# Design review: a minibinder for the pai 1 protein

The target is protease synthase and sporulation negative regulatory protein pai 1, from Bacillota; the sequence shown may be one domain of it.

Target sequence: MEKIEIKKMTVSDAELLQTISIETYRDTFGAYNSEELMRIYLDEAYEINKLMKELQNEQSEFYWAMVDGEIAGYLKLNVDQAQSEKMGDHFLEIERIYVRSAFKANGIGSTLMALAIQRAQEQQKEAIWLGVWEHNHPALRFYKKHGFSHHSEHIFYMGDDAQTDYIFVKKINGGEMNE

Starting binder, a 73-residue minibinder: MKREEMKKLVLDFFKDYNIDDEEIIKEFEEILNKSDPRDIPRVVVRVFTPFLSHGQQPALLKLLEVLLKIINQ

In silico complex, binder last:
């Protein structure tokens, strides 16, 4: 197994973060969506000034996972007001956890998850949460293996289609918290 | 009309995701009223991404798909 190195990002990583974020998002969701739709989403979601502001937010942390000097994946963690949902100050959010397709058999995902758990522990958080689409079966399997379980969900309706986005939670700090 | 149909879909999406900040909703309605209908999908992404986790953003992609169908009719 190649050594995996973790590097915390700074604002100077913004353009590289944009490139890698677009690549990994397309690899994950591109087969499900038209190119027109993907272009619209990616142009706005990963706009460079937006990424620069996110990289400078003290309540967010971004990390590269590196293998032999190559970027293998990345992680975005949020606390407090930076969280995308009002989960409270005892939670840490994994907003983004991505592994580049060429590196998926190298333990990168587990390494980034361990980092998220470590950062939650260091900040005395009681739980970690994330959002995951109901049909992202690989991600669902990965999160369940790491001790995440269903907490709540959003169901949105578009005509006769309904889509469910789960909020999954992993309890930390003793593992004996509210059952 | 296309604008009104798209506006209703977006506001219903706010409701489904419990985005209830009155200033944000009011600001978004003003933008929707002034925007070229062809620009509404991009505005929607820009406004919603701070309020959705990355894993939940496939729902936003579905909303965009419906908006694009309306635009392309």
């Amino acid at each position: 197994m190649e050594k995996i190195e973790i590097k915390k990002m700074t604002v100077s990583d913004a353009e590289l973060l944009q490139t890698i974020s677009i690549e990994t998002y397309r690899d994950t969701f591109g087969a499900y969506n038209s190119e027109e739709l993907m272009r619209i989403y990616l142009d706005e979601a990963y706009e460079i000034n937006k990424l620069m502001k996110e990289l400078q937010n003290e309540q967010s942390e971004f990390y590269w996972a590196m293998v032999d000097g190559e970027i293998a994946g990345y992680l975005k963690l949020n606390v407090d007001q930076a969280q995308s949902e009002k989960m409270g100050d005892h939670f840490l959010e994994i907003e983004r956890i991505y592994v580049r397709s060429a590196f998926k058999a190298n333990g990168i995902g587990s390494t980034l998850m361990a980092l998220a758990i470590q950062r939650a522990q260091e900040q005395q958080k009681e739980a970690i949460w994330l959002g995951v689409w109901e049909h992202n079966h690989p991600a669902l399997r990965f999160y369940k293996k790491h001790g995440f379980s269903h907490h709540s969900e959003h169901i949105f309706y578009m005509g006769d289609d309904a889509q469910t986005d789960y909020i999954f939670v992993k309890k930390i700090n003793g593992g004996e918290m509210n059952e | 009309m296309k604008r009104e149909e798209m506006k209703k879909l977006v506001l219903d999406f706010f409701k489904d995701y419990n985005i209830d900040d009155e200033e944000i909703i009011k600001e978004f309605e003003e933008i929707l009223n002034k925007s070229d209908p062809r620009d509404i999908p991009r505005v929607v992404v820009r406004v919603f991404t701070p309020f959705l986790s990355h894993g939940q953003q496939p729902a936003l992609l579905k909303l965009l798909e419906v908006l694009l169908k309306i635009i392309n009719q």

The effects on binding described here are plausible, but they and the structures behind them were computed, not measured.

## 1. Y17F/G55T/L68R/N72Q

This variant changed Tyr17 in helix 1 and Gly55, Leu68 and Asn72 in helix 4. It ranked far lower than the starting design, which stayed the reference. In the reference, Tyr17 hydrogen-bonded to the target's Asp165, Gly55 made a backbone hydrogen bond with its Trp133, and Leu68 packed against its Glu36, Leu37 and Ile40. The variant's complex was not modelled confidently, so no replacement contacts can be read. Placing a charged arginine against Leu37 and Ile40 may have contributed, but four edits came together.

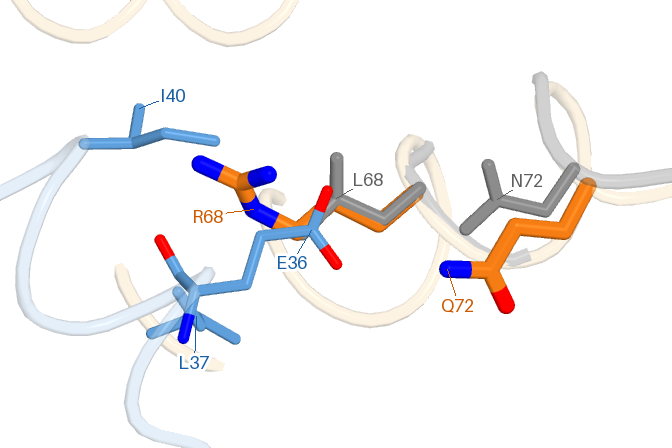
L68R and N72Q laid onto the earlier pose, near the target's Glu36, Leu37 and Ile40, with old side chains gray, new ones orange and target residues blue. Each close-up shows one of several predicted models, with close polar atoms joined by dashes; the text goes by what most predictions agree on, which may be fewer bonds.

## 2. D20H/D21R/S53N

Two loop aspartates and the loop residue Ser53 were replaced. The calculation favored this variant, and it became the reference. Ser53 had offered only a backbone hydrogen bond to the target's Ser84. Asn53 kept that and added side-chain hydrogen bonds to Glu93 and to the backbone of Ile94 and Gly131. His20 found no steady contact, and Arg21 sat near the like-charged Lys86. The larger polar side chain at 53 probably helped, though the edits were not tested apart.

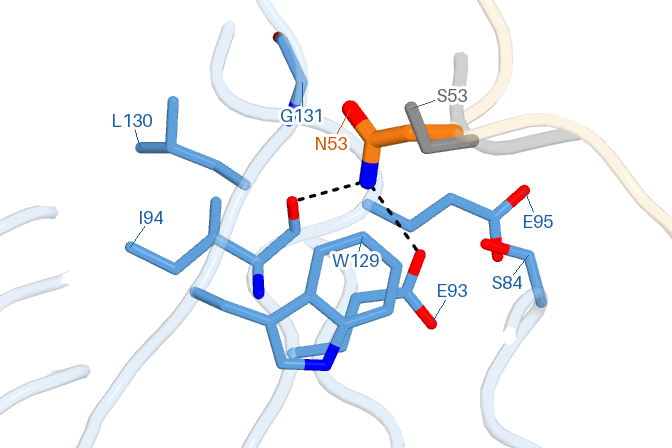
S53N beside the target's Ser84, Glu93, Ile94, Glu95, Trp129, Leu130 and Gly131.

## 3. Q56M

Gln56, in helix 4, became methionine. The edit is predicted to be tolerated: the variant ranked about level with the reference, which was kept. Gln56 had made a backbone hydrogen bond with the target's Trp133 and a side-chain one to Tyr143. Met56 made neither and only grazed Glu85, His154 and Asp165. Nearby, Gly55 gained a backbone hydrogen bond with Gly131, which may have offset part of the loss.

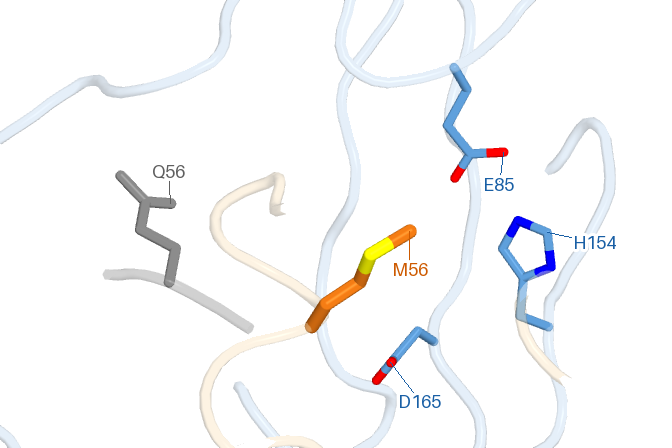
Q56M, with the old binder laid onto the new pose, near the target's Glu85, His154 and Asp165.

## 4. V45K/N53L/L61K/L68Y

These edits fell in helix 3 (45), the loop (53) and helix 4 (61 and 68). Together they are predicted to be severely damaging, and the reference stood. Val45 had packed on the target's Tyr41 and Glu44, Leu61 on Tyr25, Phe29, Leu37 and Tyr41, and Leu68 on Glu36, Leu37 and Ile40, while Asn53 held its hydrogen bonds. No reliable pose emerged for the variant. A charged lysine is a poor match for the largely aromatic and aliphatic surroundings of Leu61, a likely but unisolated factor.

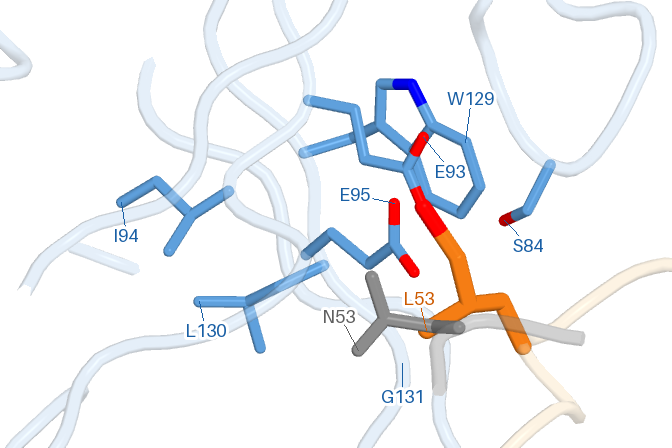
N53L near the target's Ser84, Glu93, Ile94, Glu95, Trp129, Leu130 and Gly131.

## 5. R42I/Q57L/L64P

One helix 3 residue and two in helix 4 were exchanged. The variant strongly underperformed the reference in silico and was dropped. Arg42 had formed salt bridges with the target's Asp43 and Glu44, Gln57 had hydrogen-bonded to the backbone of Tyr166, and Leu64 had packed on Leu37 and Tyr41. The new complex was too uncertain to interpret. Isoleucine cannot replace arginine's charge, and proline tends to disrupt a helix; either could have mattered.

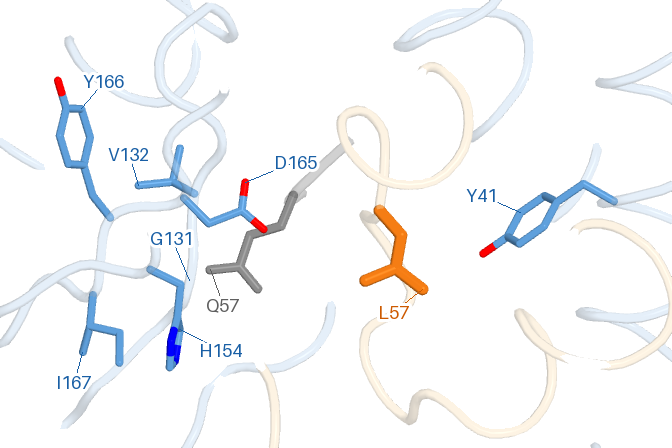
Q57L near the target's Tyr41, Gly131, Val132, His154, Asp165, Tyr166 and Ile167.

## 6. F13L/P41L/K62E

Phe13 lies in helix 1, Pro41 in helix 3 and Lys62 in helix 4. Changing all three was strongly disfavored by the calculation, leaving the reference in place. Phe13 had stacked its bulk on the target's Phe156, whereas Pro41 and Lys62 made only slight contacts. The variant had no dependable pose. Leucine gives up the aromatic ring at 13, and glutamate puts a negative charge in the neighborhood of Asp161, so both are suspects.

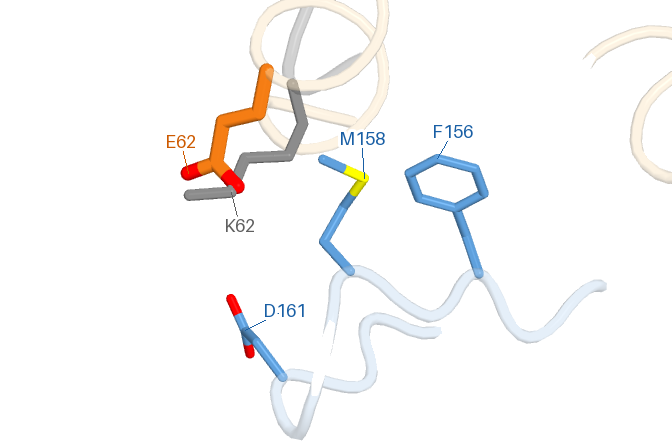
K62E near the target's Phe156, Met158 and Asp161.

## 7. L63Q

Here Leu63, in helix 4, alone became glutamine. The variant ranked far lower, and the reference was retained. Leu63 had packed on the target's Phe156; with Gln63 the binder could no longer be placed confidently. Because this was a single edit, the predicted loss belongs to it. The likely reason is polarity: glutamine is a poor partner for a greasy aromatic surface.

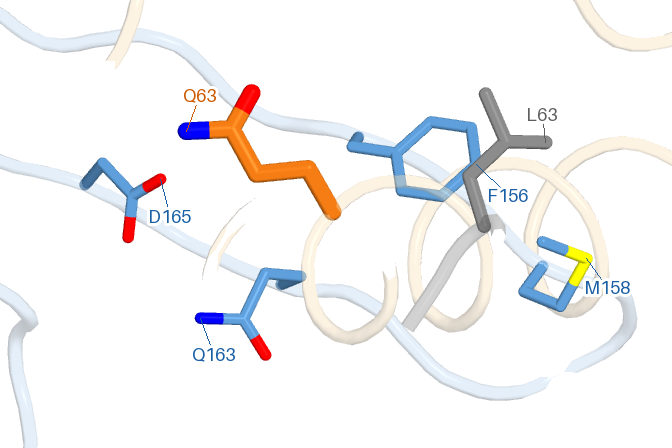
L63Q laid onto the earlier pose, near the target's Phe156, Met158, Gln163 and Asp165.

## 8. F13R/Q57W/A59K/K62I

This variant altered Phe13 in helix 1 and three helix 4 positions. It is predicted to be heavily damaging, and the reference did not change. Phe13 had packed on the target's Phe156, and Gln57 on Gly131 and Asp165 with a hydrogen bond to the backbone of Tyr166. Ala59 and Lys62 had made light contacts. No trustworthy pose was obtained. Swapping an aromatic residue for a charged one against Phe156 is a plausible problem, but it cannot be separated from the rest.

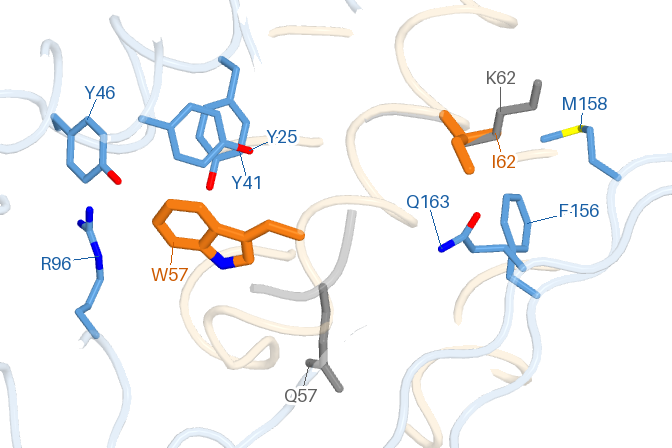
Q57W and K62I laid onto the earlier pose, near the target's Tyr25, Tyr41, Tyr46, Arg96, Phe156, Met158 and Gln163.

## 9. L63F

Leu63 was changed again, this time to phenylalanine. The variant ranked about equal to the reference, which was kept. Leu63 had packed on the target's Phe156, and Phe63 packed on Met158 instead. His54 lost its contacts with Tyr41 and Tyr46, while Gln57 gained a hydrogen bond to Tyr41. Phenylalanine is also hydrophobic, which may be why this edit was tolerated.

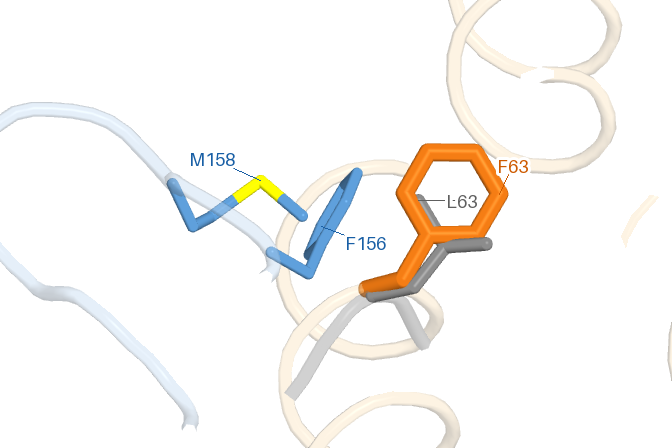
L63F near the target's Phe156 and Met158.

## 10. Y17H/L52E/A59L/L61K

The edits touched helix 1, the loop and two sites in helix 4. The calculation strongly disfavored them, and the reference remained. The binder's pose shifted. Tyr17's hydrogen bond to the target's Asp165 disappeared, and Phe13 left Phe156. Leu59 gained broad packing, including on Phe156 and Met158, and Glu52 hydrogen-bonded to Tyr41. Lys61, however, touched only Asn33 and Leu37, where Leu61 had also covered Tyr25, Phe29 and Tyr41. Lost hydrophobic cover at 61 may have outweighed the gains.

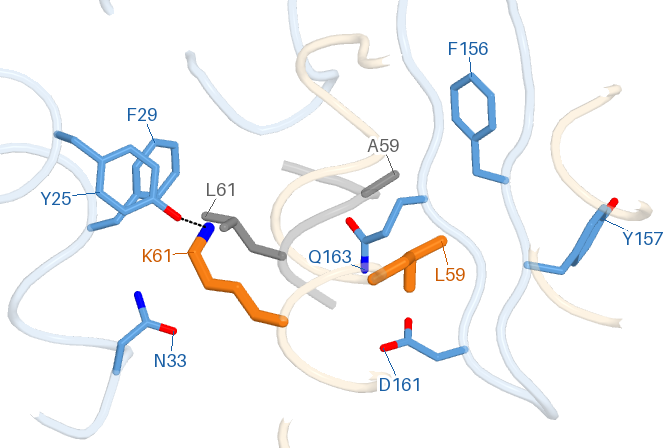
L61K and A59L near the target's Tyr25, Phe29, Asn33, Phe156, Tyr157, Asp161 and Gln163.

## 11. P58H

Pro58, in helix 4, became histidine. This single edit is predicted to be advantageous, and the variant became the reference. Both side chains packed on the target's Phe29 and Trp133, so direct contact at 58 does not explain the gain. Around it, Asn53 exchanged its hydrogen bonds to Glu93 and the backbone of Ile94 for one to Glu85, and His54 gained one to Tyr98. Histidine's aromatic ring does at least suit these aromatic neighbors.

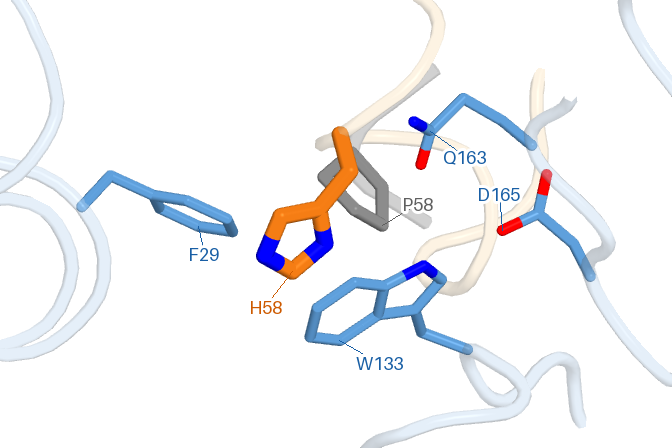
P58H near the target's Phe29, Trp133, Gln163 and Asp165.

## 12. R21K/V45L/G55N/L61F

This variant combined a loop edit with one in helix 3 and two in helix 4. It ranked far lower, so the reference was unchanged. Val45 had packed on the target's Tyr41, Glu44 and Ala45, and Leu61 on Tyr25, Phe29, Asn33, Leu37 and Met38. Arg21 sat by Lys86, and Gly55 made only light contact. The model gave no secure pose. Leucine and phenylalanine are still hydrophobic, so their extra size may have been the difficulty.

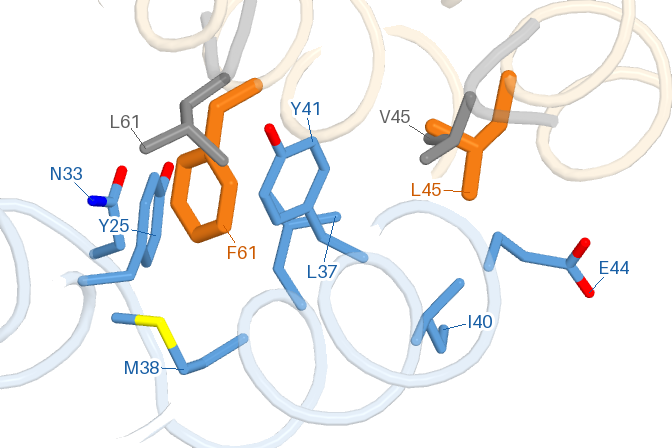
L61F and V45L near the target's Tyr25, Asn33, Leu37, Met38, Ile40, Tyr41 and Glu44.

## 13. F51Y

Phe51, in the loop, gained a hydroxyl group as tyrosine. The variant underperformed the reference in silico and was not adopted. Either residue merely brushed the target's Ser84. Elsewhere, Arg42 lost its salt bridge with Asp43 and Gln57 its hydrogen bond to Tyr25, consistent with the lower rank, though nothing at 51 shows why they went.

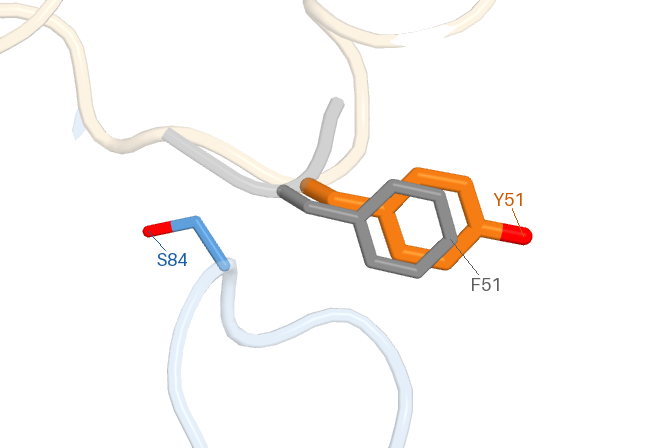
F51Y near the target's Ser84.

## 14. N18Y/H54Q/Q57M/H58P

A loop residue and three in helix 4 were changed, one of them returning position 58 to proline. The set is predicted to be severely damaging, and the reference held. His54 had contacted the target's Tyr98; at Gln54 there was a backbone hydrogen bond with Glu95 instead. Gln57 had hydrogen-bonded to Tyr25 and Tyr41, but Met57 only packed on Phe29. Pro58 kept Trp133 without Phe29. Methionine's inability to replace those hydrogen bonds is one possible cause.

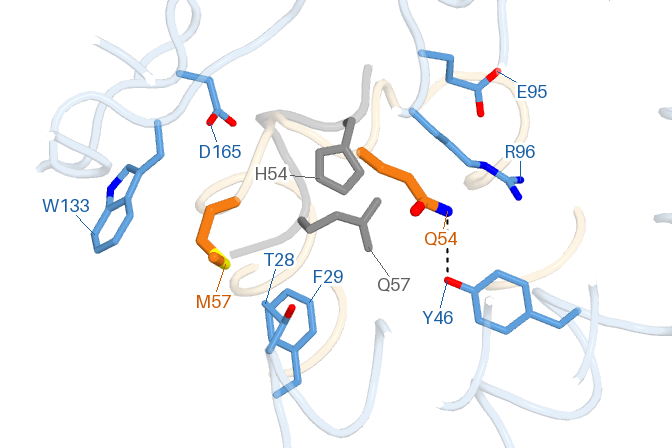
H54Q and Q57M near the target's Thr28, Phe29, Tyr46, Glu95, Arg96, Trp133 and Asp165.

## 15. E65Q

Glu65, in helix 4, was neutralized to glutamine. This single edit ranked far lower, and the reference stayed. Both side chains packed on the target's Leu37. Gln57 lost its hydrogen bond to Tyr25 and its packing on Phe29, but His58 gained a hydrogen bond to Gln163. These contacts do not explain so large a drop.

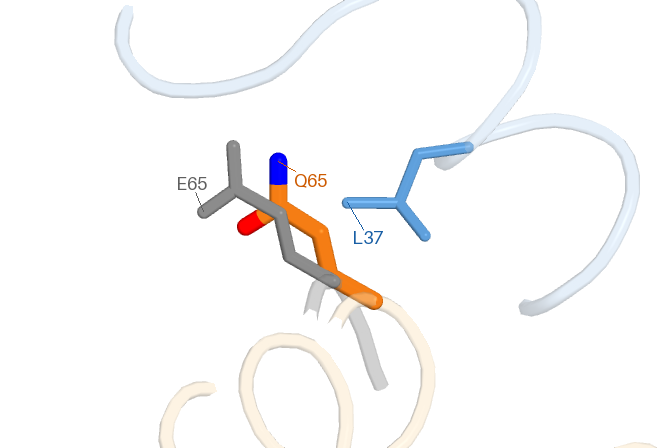
E65Q near the target's Leu37.

## 16. F13L/H58V/L68D

Phe13 in helix 1 was edited with His58 and Leu68 in helix 4. The calculation strongly disfavored the trio, and the reference was kept. Phe13 had packed on the target's Phe156, His58 on Phe29 and Trp133, and Leu68 on Glu36, Leu37 and Ile40. No firm pose was found. Aspartate at 68 would bring negative charge close to Glu36 and beside hydrophobic residues, a probable but unseparated contributor.

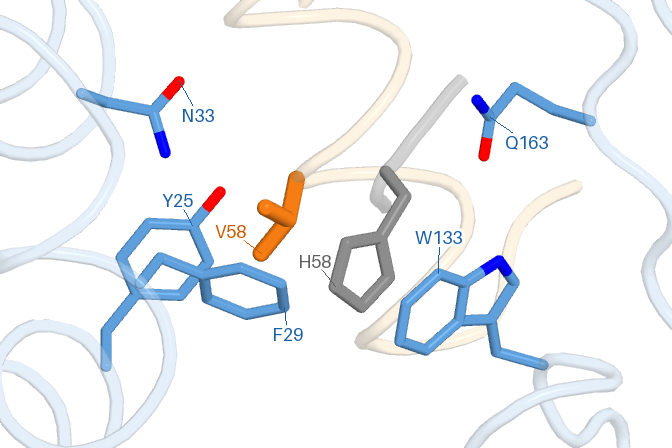
H58V laid onto the earlier pose, near the target's Tyr25, Phe29, Asn33, Trp133 and Gln163.

## 17. L9M/R46K/Q56D/K62W

These edits spanned helix 1, helix 3 and two helix 4 sites. The variant ranked far lower and left the reference standing. Leu9 had packed on the target's Met158, Arg46 had bridged to Glu44, Gln56 had packed on His154 and Asp165, and Lys62 had formed a salt bridge with Asp161. The new pose was unreliable. Tryptophan cannot supply lysine's charge opposite Asp161, and aspartate adds negative charge near Asp165; both may have hurt.

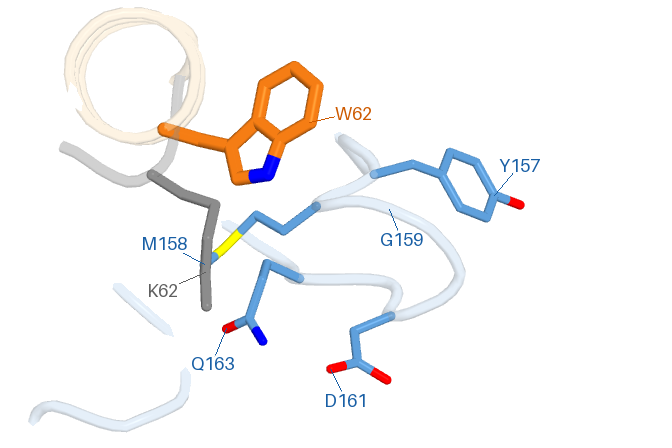
K62W near the target's Tyr157, Met158, Gly159, Asp161 and Gln163.

## 18. F51Y/H54Q/H58P/L60F

One loop residue and three in helix 4 were changed. The variant outperformed the reference in silico and replaced it. Gln54 gave up the target's Tyr98 but hydrogen-bonded to Tyr143 and the backbone of Gly131. Pro58 kept the packing on Phe29 and Trp133, and Phe60 kept Leu60's contact with Tyr41. Tyr51 still scarcely met Ser84, while Arg21 gained a hydrogen bond to the backbone of Ser84. Gln54's new polar contacts plausibly helped, but the four edits were not separated.

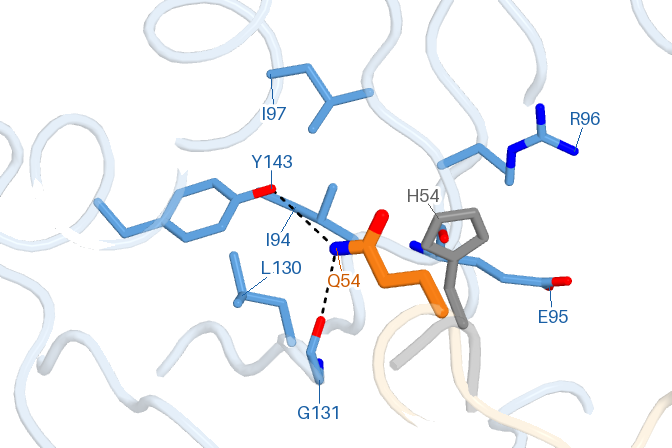
H54Q near the target's Ile94, Glu95, Arg96, Ile97, Leu130, Gly131 and Tyr143.

## The resulting design

The variant from trial 18 was the best overall, ranking far higher than the starting design, with a confidently modelled interface.

Final binder sequence: MKREEMKKLVLDFFKDYNIHREEIIKEFEEILNKSDPRDIPRVVVRVFTPYLNQGQQPAFLKLLEVLLKIINQ

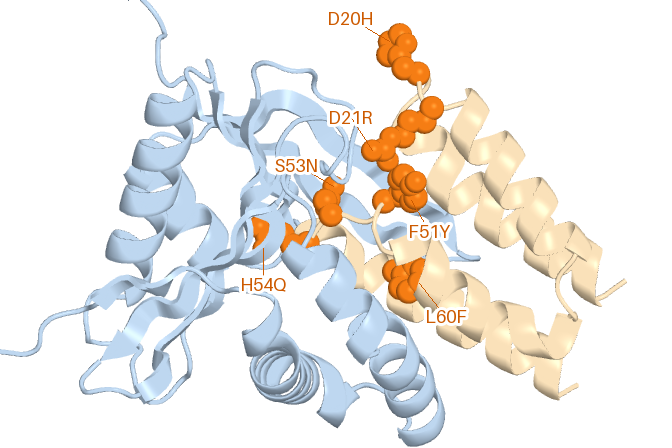
The whole final complex, with the target pale blue, the binder pale orange and the side chains that differ from the start shown as orange spheres.

## What this target wants from a binder

The predictions favor a hydrophobic face on helix 4. Position 63 is the clearest case: leucine or phenylalanine suits the target's Phe156 and Met158, while glutamine alone was heavily penalized. Leu61 and Leu68 cover the patch from Tyr25 to Ile40. Lysine or phenylalanine at 61, and arginine, tyrosine or aspartate at 68, appeared only in combinations that ranked far lower, so they are best avoided without being proven culprits. The same caution supports Phe13 against Phe156 and Val45 beside Tyr41.

Charge matters at the edges. Arg42 and Arg46 face the target's Asp43 and Glu44, and Lys62 faces Asp161; every group that replaced one of them ranked far lower. Glu65 should stay, since glutamine alone was costly for reasons the contacts do not reveal.

Polar side chains fit the strand region around Gly131. Asn53 and Gln54 are both in the final design, although Gln54 also appeared in a poor combination. Gln57 is worth keeping, as leucine, tryptophan and methionine all came in poor sets. Position 56 is more forgiving, at least of methionine. Position 58 accepts proline or histidine against Phe29 and Trp133, and its best choice may depend on its neighbors. Tyr51 likewise ranked lower alone yet belongs to the best design, so edits here are best judged in context.